Side-chain swaps in a minibinder for a Sphingomonadales response regulatory protein

The target is a response regulatory domain-containing protein from Sphingomonadales.

Target sequence: MCHVLVIEDDWLIADHIISLIQQAGATSYDQADCETDAVVAAGAHIPDMIVSDVRLREGTGPLAVQRIIAAHGNIPVMFITGTPEACVPCDPPAEVLDKPIMEAVVLETFRRLAPH

Starting minibinder: SRYWLRAAVELWVRLFREGRERLVRILERVQPTPGISPILLAAARASARMVRRATSEAEFERNFRELLEKLTEGELEDLYRRVAREAR

Co-folded model of the target and the binder:
Amino acid sequence: MCHVLVIEDDWLIADHIISLIQQAGATSYDQADCETDAVVAAGAHIPDMIVSDVRLREGTGPLAVQRIIAAHGNIPVMFITGTPEACVPCDPPAEVLDKPIMEAVVLETFRRLAPH
Amino acid sequence: SRYWLRAAVELWVRLFREGRERLVRILERVQPTPGISPILLAAARASARMVRRATSEAEFERNFRELLEKLTEGELEDLYRRVAREAR
Repeated sequence: MCHVLVIEDDWLIADHIISLIQQAGATSYDQADCETDAVVAAGAHIPDMIVSDVRLREGTGPLAVQRIIAAHGNIPVMFITGTPEACVPCDPPAEVLDKPIMEAVVLETFRRLAPH
Repeated sequence: SRYWLRAAVELWVRLFREGRERLVRILERVQPTPGISPILLAAARASARMVRRATSEAEFERNFRELLEKLTEGELEDLYRRVAREAR
């Protein structure tokens, strides 16, 4: 069982990510398109993995992740972003992947990070 | 001119007002239709999630317009016609 929180404000990119994580083994997911909604979604259903952009129209992915981890404990994190330089180093430490999405890289990274 | 953009936004907002659950079912019925392109399939899935998550008509319209602005007029016309057909 693997519940994934997707934090992404581009809804077509979010759809692509959701399709990939389901292919890789996610059994359920939530999407949030801003920092505040991500924190609320994680409280309603604690994720087993977070897949997040770095920059959001409202807030940031790293700040959302920091708040979620502070509230619920360590959770595997993968950032997928067009601005990887904004997350070097990422805090908390996480896998950082570039946009445009390379499907094989996302699938491989997800499978490596996902709980067994 | 973005004629099909305006037409699609107007149709989705009207359907949203008429009933959110019905709109979700329409968007789900569009997905397996013959010949649907990958981008239209993604748009149908994403807009169904928008309908489920929206806290207001204004929020829905804003998110949906932003999504549709990424489509060509030909893609918008195709999507519009598929949704209109399933809405009957």

All structures and binding outcomes described here are a model's predictions rather than measurements.

What happens with R45N and R49W together? The binder's Arg45 and Arg49 both form salt bridges with the target's Asp15. Arg49 also lies against target Trp11, Ile18 and Tyr29, and hydrogen-bonds to Gln31 and the Trp11 backbone.

Result: By the model, this variant is far less likely to bind and has no reliable placement. Neither new side chain can balance Asp15's charge, which may contribute. The starting design remains the parent, the best design so far.

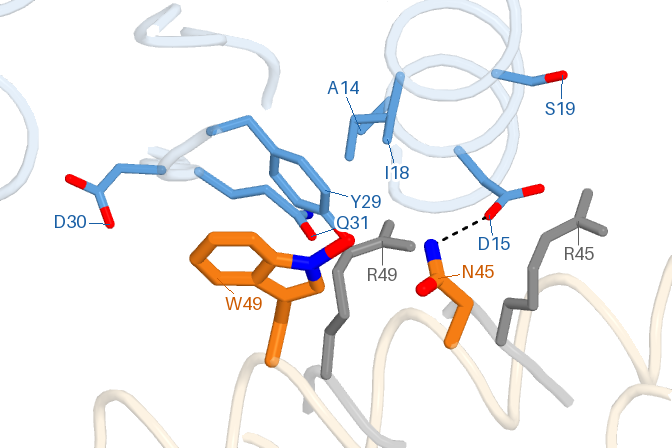
R49W and R45N near target Asp15, Ile18 and Tyr29, with old side chains gray, new ones orange and target residues blue. Dashes in these pictures mark polar contacts in a single prediction; the text follows the consensus of the predictions, so the two can differ.

How does L67M fare? Leu67, on the binder's fourth helix, rests against the target's Leu12.

Result: Predicted binding becomes far more likely, and this variant becomes the parent. Met67 meets the same leucine, so the contacts alone do not explain the gain. Its longer, flexible chain may fit that hydrophobic surface better.

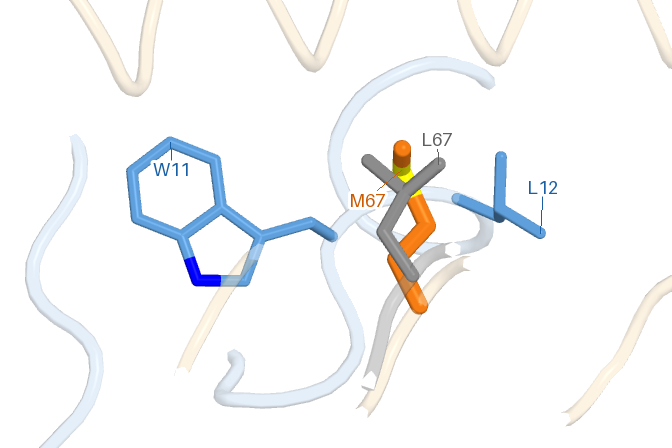
L67M beside target Trp11 and Leu12.

What follows from R49Y with K70Y? Binder Arg49 spans the target patch around Trp11 and Asp15, while Lys70 pairs with target Asp10 and touches Leu12.

Result: The model finds binding much less likely and cannot settle on an arrangement. Rigid rings may suit these acidic sites poorly, though the two swaps' effects cannot be separated.

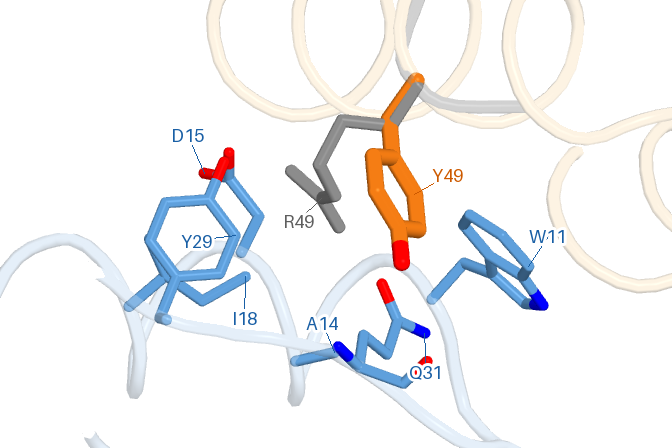
R49Y overlaid on the parent's pose, near target Trp11, Asp15 and Tyr29.

What does R49K do alone? The binder's Arg49 combines its salt bridge to target Asp15 with hydrogen bonds and broad packing.

Result: This variant is far less likely to bind, by the model. Lys49 keeps the salt bridge and still touches Trp11, but loses the hydrogen bonds and the contacts with Ile18 and Tyr29. Charge alone seems insufficient: arginine's flat guanidinium group can reach partners that lysine's smaller tip cannot.

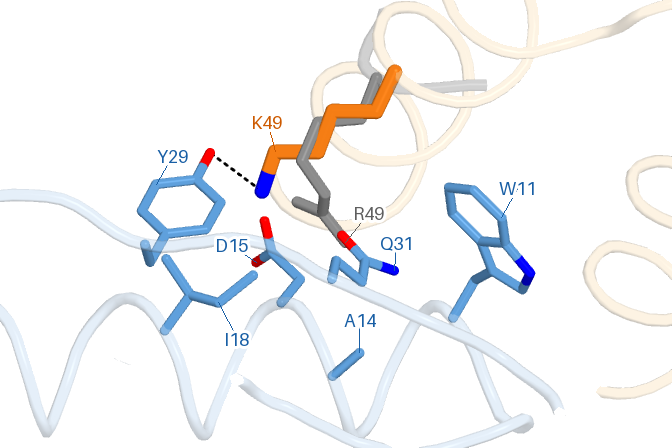
R49K among target Trp11, Asp15, Ile18, Tyr29 and Gln31.

How do R53K and R88Q compare with the parent? Binder Arg53 leans on target Gln31 and hydrogen-bonds to its backbone. Arg88, at the binder's end, has no lasting target contact.

Result: The model rates the variant more likely to bind, and both swaps carry forward. Lys53 keeps the backbone bond and adds a salt bridge to target Asp30, while binder Ala42 now touches Asp15. Gln88 makes no stable contact, which points toward Lys53, but neither swap is tested alone.

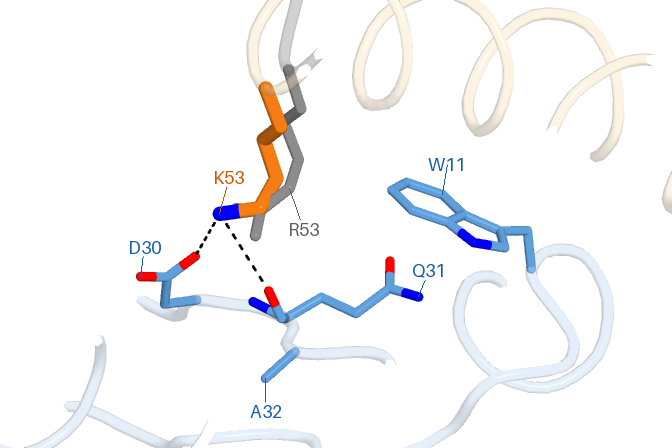
R53K beside target Asp30 and Gln31.

What about R49M with K53G? In the parent, Arg49 pairs with target Asp15 and Lys53 with Asp30, and both hydrogen-bond to Gln31.

Result: Binding is predicted to be much less likely, with no dependable complex. Neither replacement can form those salt bridges, and glycine may also loosen the binder's third helix.

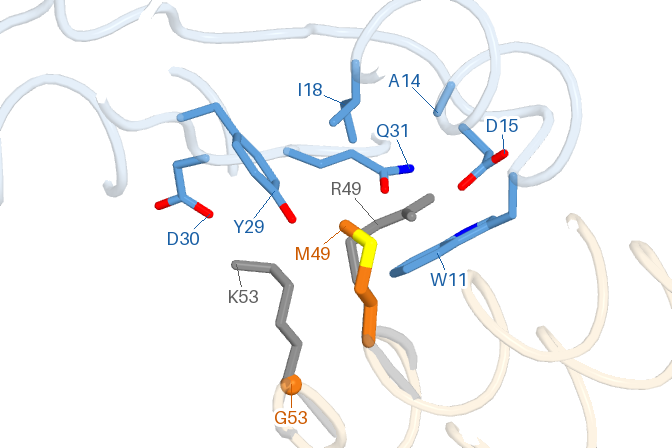
R49M and K53G overlaid on the parent's pose, near target Asp15, Asp30 and Gln31.

Where do R45M and R49A leave the design? Both binder arginines press against target Asp15 and complement its charge.

Result: It is far less likely to bind, according to the model, and its position is uncertain. Asp15 presumably loses its charged partners, and alanine is too short to cover the surface Arg49 reaches.

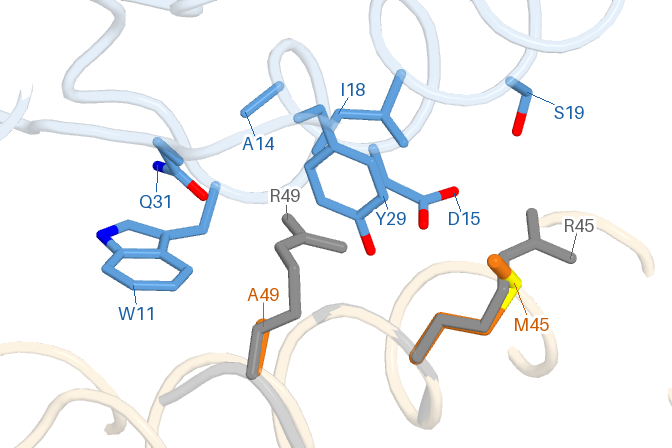
R49A and R45M overlaid on the parent's pose, near target Trp11, Asp15 and Ile18.

What is the effect of M50T with M67F? The binder's Met50 lies against target Trp11, and Met67 against Leu12.

Result: The modelled likelihood of binding drops sharply, and no clear docking emerges. Threonine may fall short of Trp11, or phenylalanine may crowd Leu12, or both.

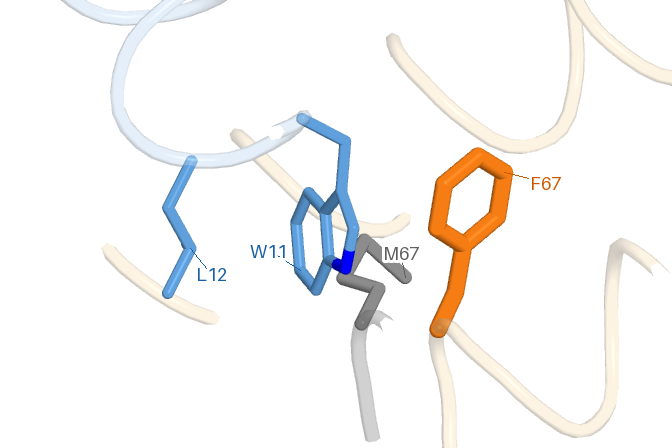
M67F beside target Trp11 and Leu12.

How does K70F perform alone? Binder Lys70 runs alongside target Asp10 and Leu12, forming a salt bridge with the aspartate.

Result: The variant is much less likely to bind in the model, which cannot place it reliably. A bulky ring with no polar group is probably a poor neighbor for Asp10.

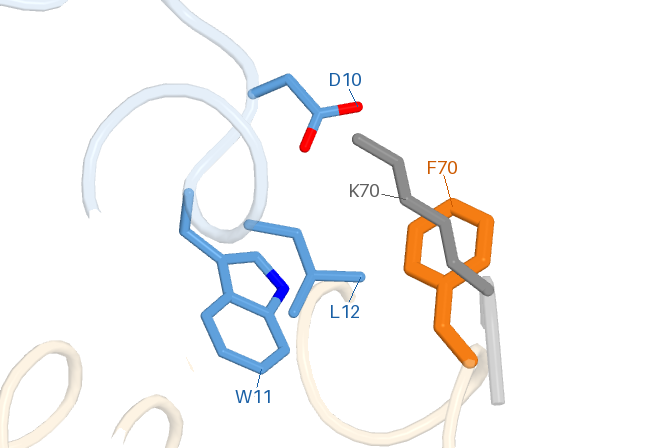
K70F near target Asp10, Trp11 and Leu12.

What comes of A46K with R49E? Binder Ala46 sits against target Trp11, a helical turn from Arg49 and its bridge to Asp15.

Result: Computed binding is far less likely, and the geometry is unresolved. Glutamate probably repels Asp15, while lysine may be too large for alanine's space.

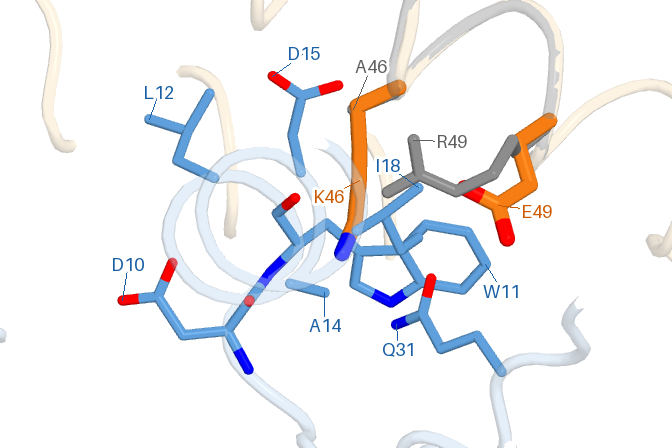
R49E and A46K overlaid on the parent's pose, near target Trp11 and Asp15.

Do R45Y and E66L change the prospects? Binder Arg45 pairs with target Asp15, while Glu66 only grazes target Arg57.

Result: By the model, the pair makes binding much less likely and yields no trustworthy structure. Losing the Asp15 salt bridge is a plausible cause, though R45Y is not isolated.

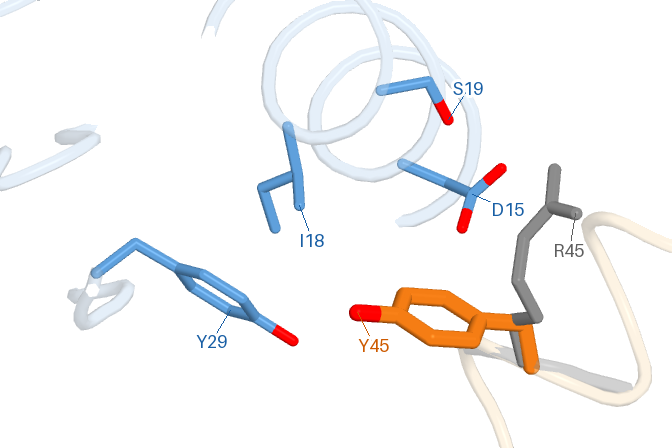
R45Y overlaid on the parent's pose, near target Asp15, Ile18 and Ser19.

How does R45N combine with K70H? The binder's Arg45 and Lys70 reach from separate helices to target Asp15 and Asp10, respectively.

Result: This variant is far less likely to bind, by the model, and finds no definite orientation. The shorter, largely neutral replacements may engage those aspartates poorly.

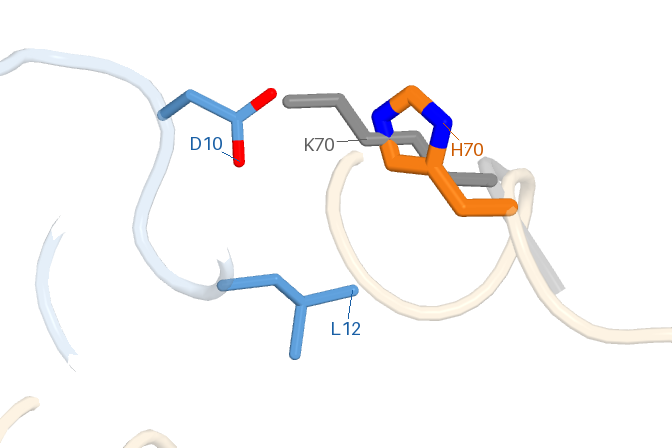
K70H beside target Asp10 and Leu12.

What do M50Y and M67I bring? The parent's methionines at these positions cover target Trp11 and Leu12.

Result: The model judges binding much less likely. Tyr50 hydrogen-bonds to target Asp33, while binder Ile67, Ile39, Ala43 and Lys70 now touch Trp11. Arg45 and Arg49 no longer lie snugly against Asp15, nor Arg49 against Trp11. The interface appears to shift, with new contacts failing to make up for the old.

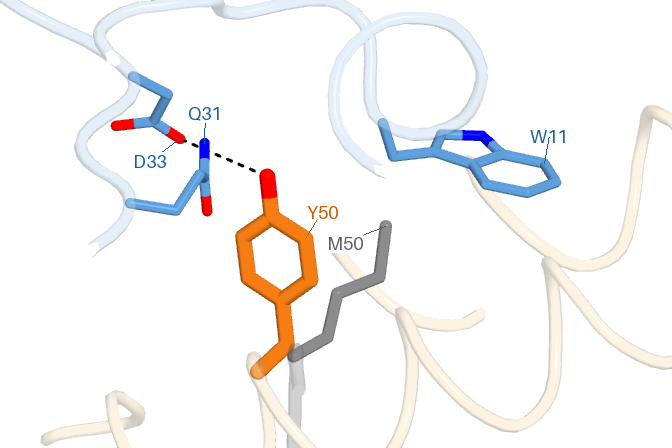
M50Y near target Trp11, Gln31 and Asp33.

What happens with T55R and E66R? Thr55, in a binder loop, has no persistent target contact, and Glu66 just brushes target Arg57.

Result: The variant is more likely to bind, by the model, and becomes the parent. Arg55 forms a salt bridge with target Asp37, and Arg66 rests against Arg57 despite their like charges. The new bridge may outweigh that repulsion, and arginines can stack, but neither swap can be credited separately.

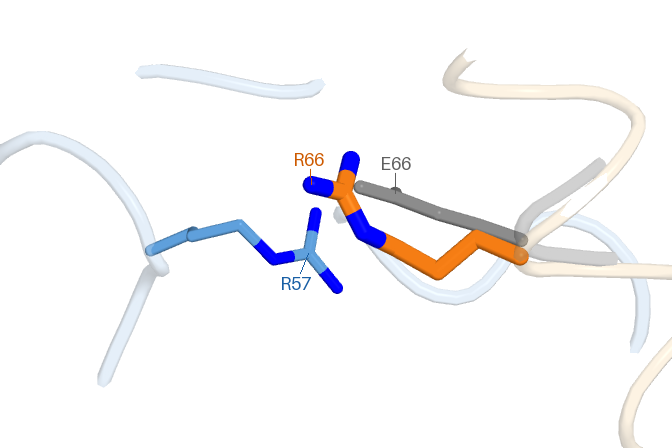
E66R beside target Arg57.

How do R66Y and L71A fare? Binder Arg66 lies against target Arg57, and Leu71, just beyond the fourth helix, lightly touches target Leu12.

Result: Predicted binding is far less likely. Tyr66 still meets Arg57, but Ala71 holds no contact and binder Lys70 slips off Leu12. Reduced cover for Leu12 may matter, although these small changes hardly explain so large a drop.

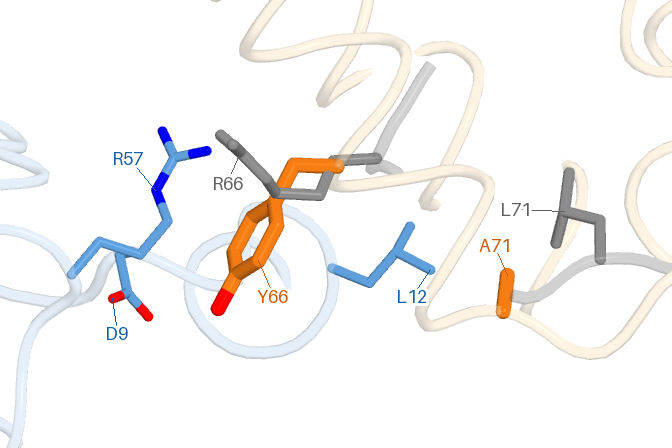
R66Y and L71A near target Asp9, Leu12 and Arg57.

What does K70Q do? The parent's Lys70 bridges to target Asp10 and leans on Leu12.

Result: The variant is about as likely to bind as the parent, by the model, and Lys70 stays. Gln70 hydrogen-bonds to Asp10 and still touches Leu12, suggesting that a flexible polar chain can serve here without a charge.

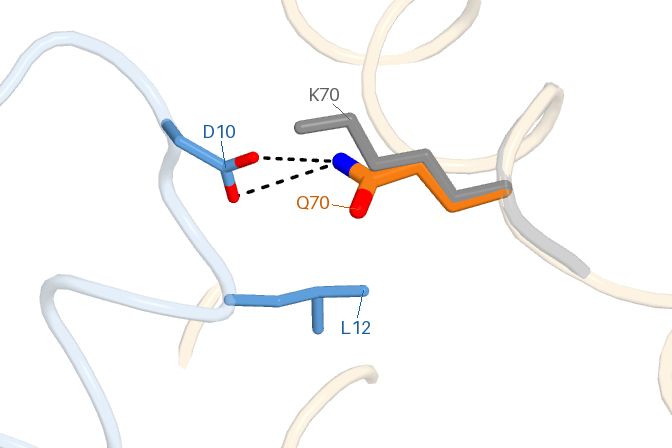
K70Q beside target Asp10 and Leu12.

What follows from M50D with K53Y? Binder Met50 contacts target Trp11, and Lys53 engages Asp30 and the Gln31 backbone.

Result: The model considers binding much less likely and gives no convincing placement. Aspartate probably suits the tryptophan's nonpolar face poorly, and tyrosine cannot form a salt bridge with Asp30. Either could contribute.

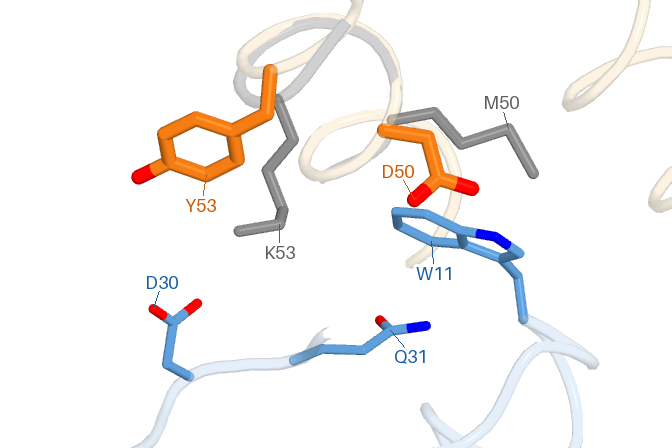
K53Y and M50D overlaid on the parent's pose, near target Trp11, Asp30 and Gln31.

The best design overall carries R53K, T55R, E66R, L67M and R88Q. By the model, it is far more likely to bind than the start, and its interface is predicted with confidence.

Final sequence: SRYWLRAAVELWVRLFREGRERLVRILERVQPTPGISPILLAAARASARMVRKARSEAEFERNFRRMLEKLTEGELEDLYRRVAREAQ

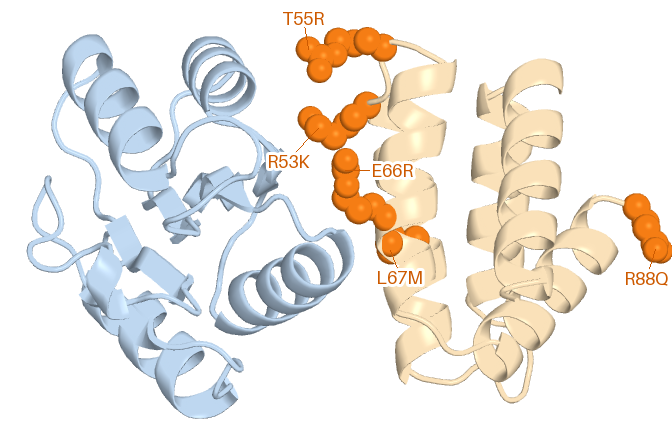
The whole final complex, with the target pale blue, the binder pale orange and side chains that differ from the start as orange spheres.

The predictions favor a binder that covers the target's Trp11 and Leu12 with nonpolar side chains and meets the surrounding aspartates with long basic or polar ones. Arginine at binder position 49 is central, joining charge, hydrogen bonds and packing in a way even lysine does not match. Binder Arg45, Lys53 and Arg55 pair with target Asp15, Asp30 and Asp37, and position 70 accepts lysine or glutamine beside Asp10. Binder Ala46 and Met50 cover Trp11, while Ile39 and Met67 cover Leu12, with methionine strongly preferred to leucine at 67.

The predictions argue against replacing Arg49 or putting phenylalanine at 70. With less certainty, because those swaps come in pairs, they also disfavor removing Arg45, replacing either interface methionine, enlarging Ala46 or trimming Leu71.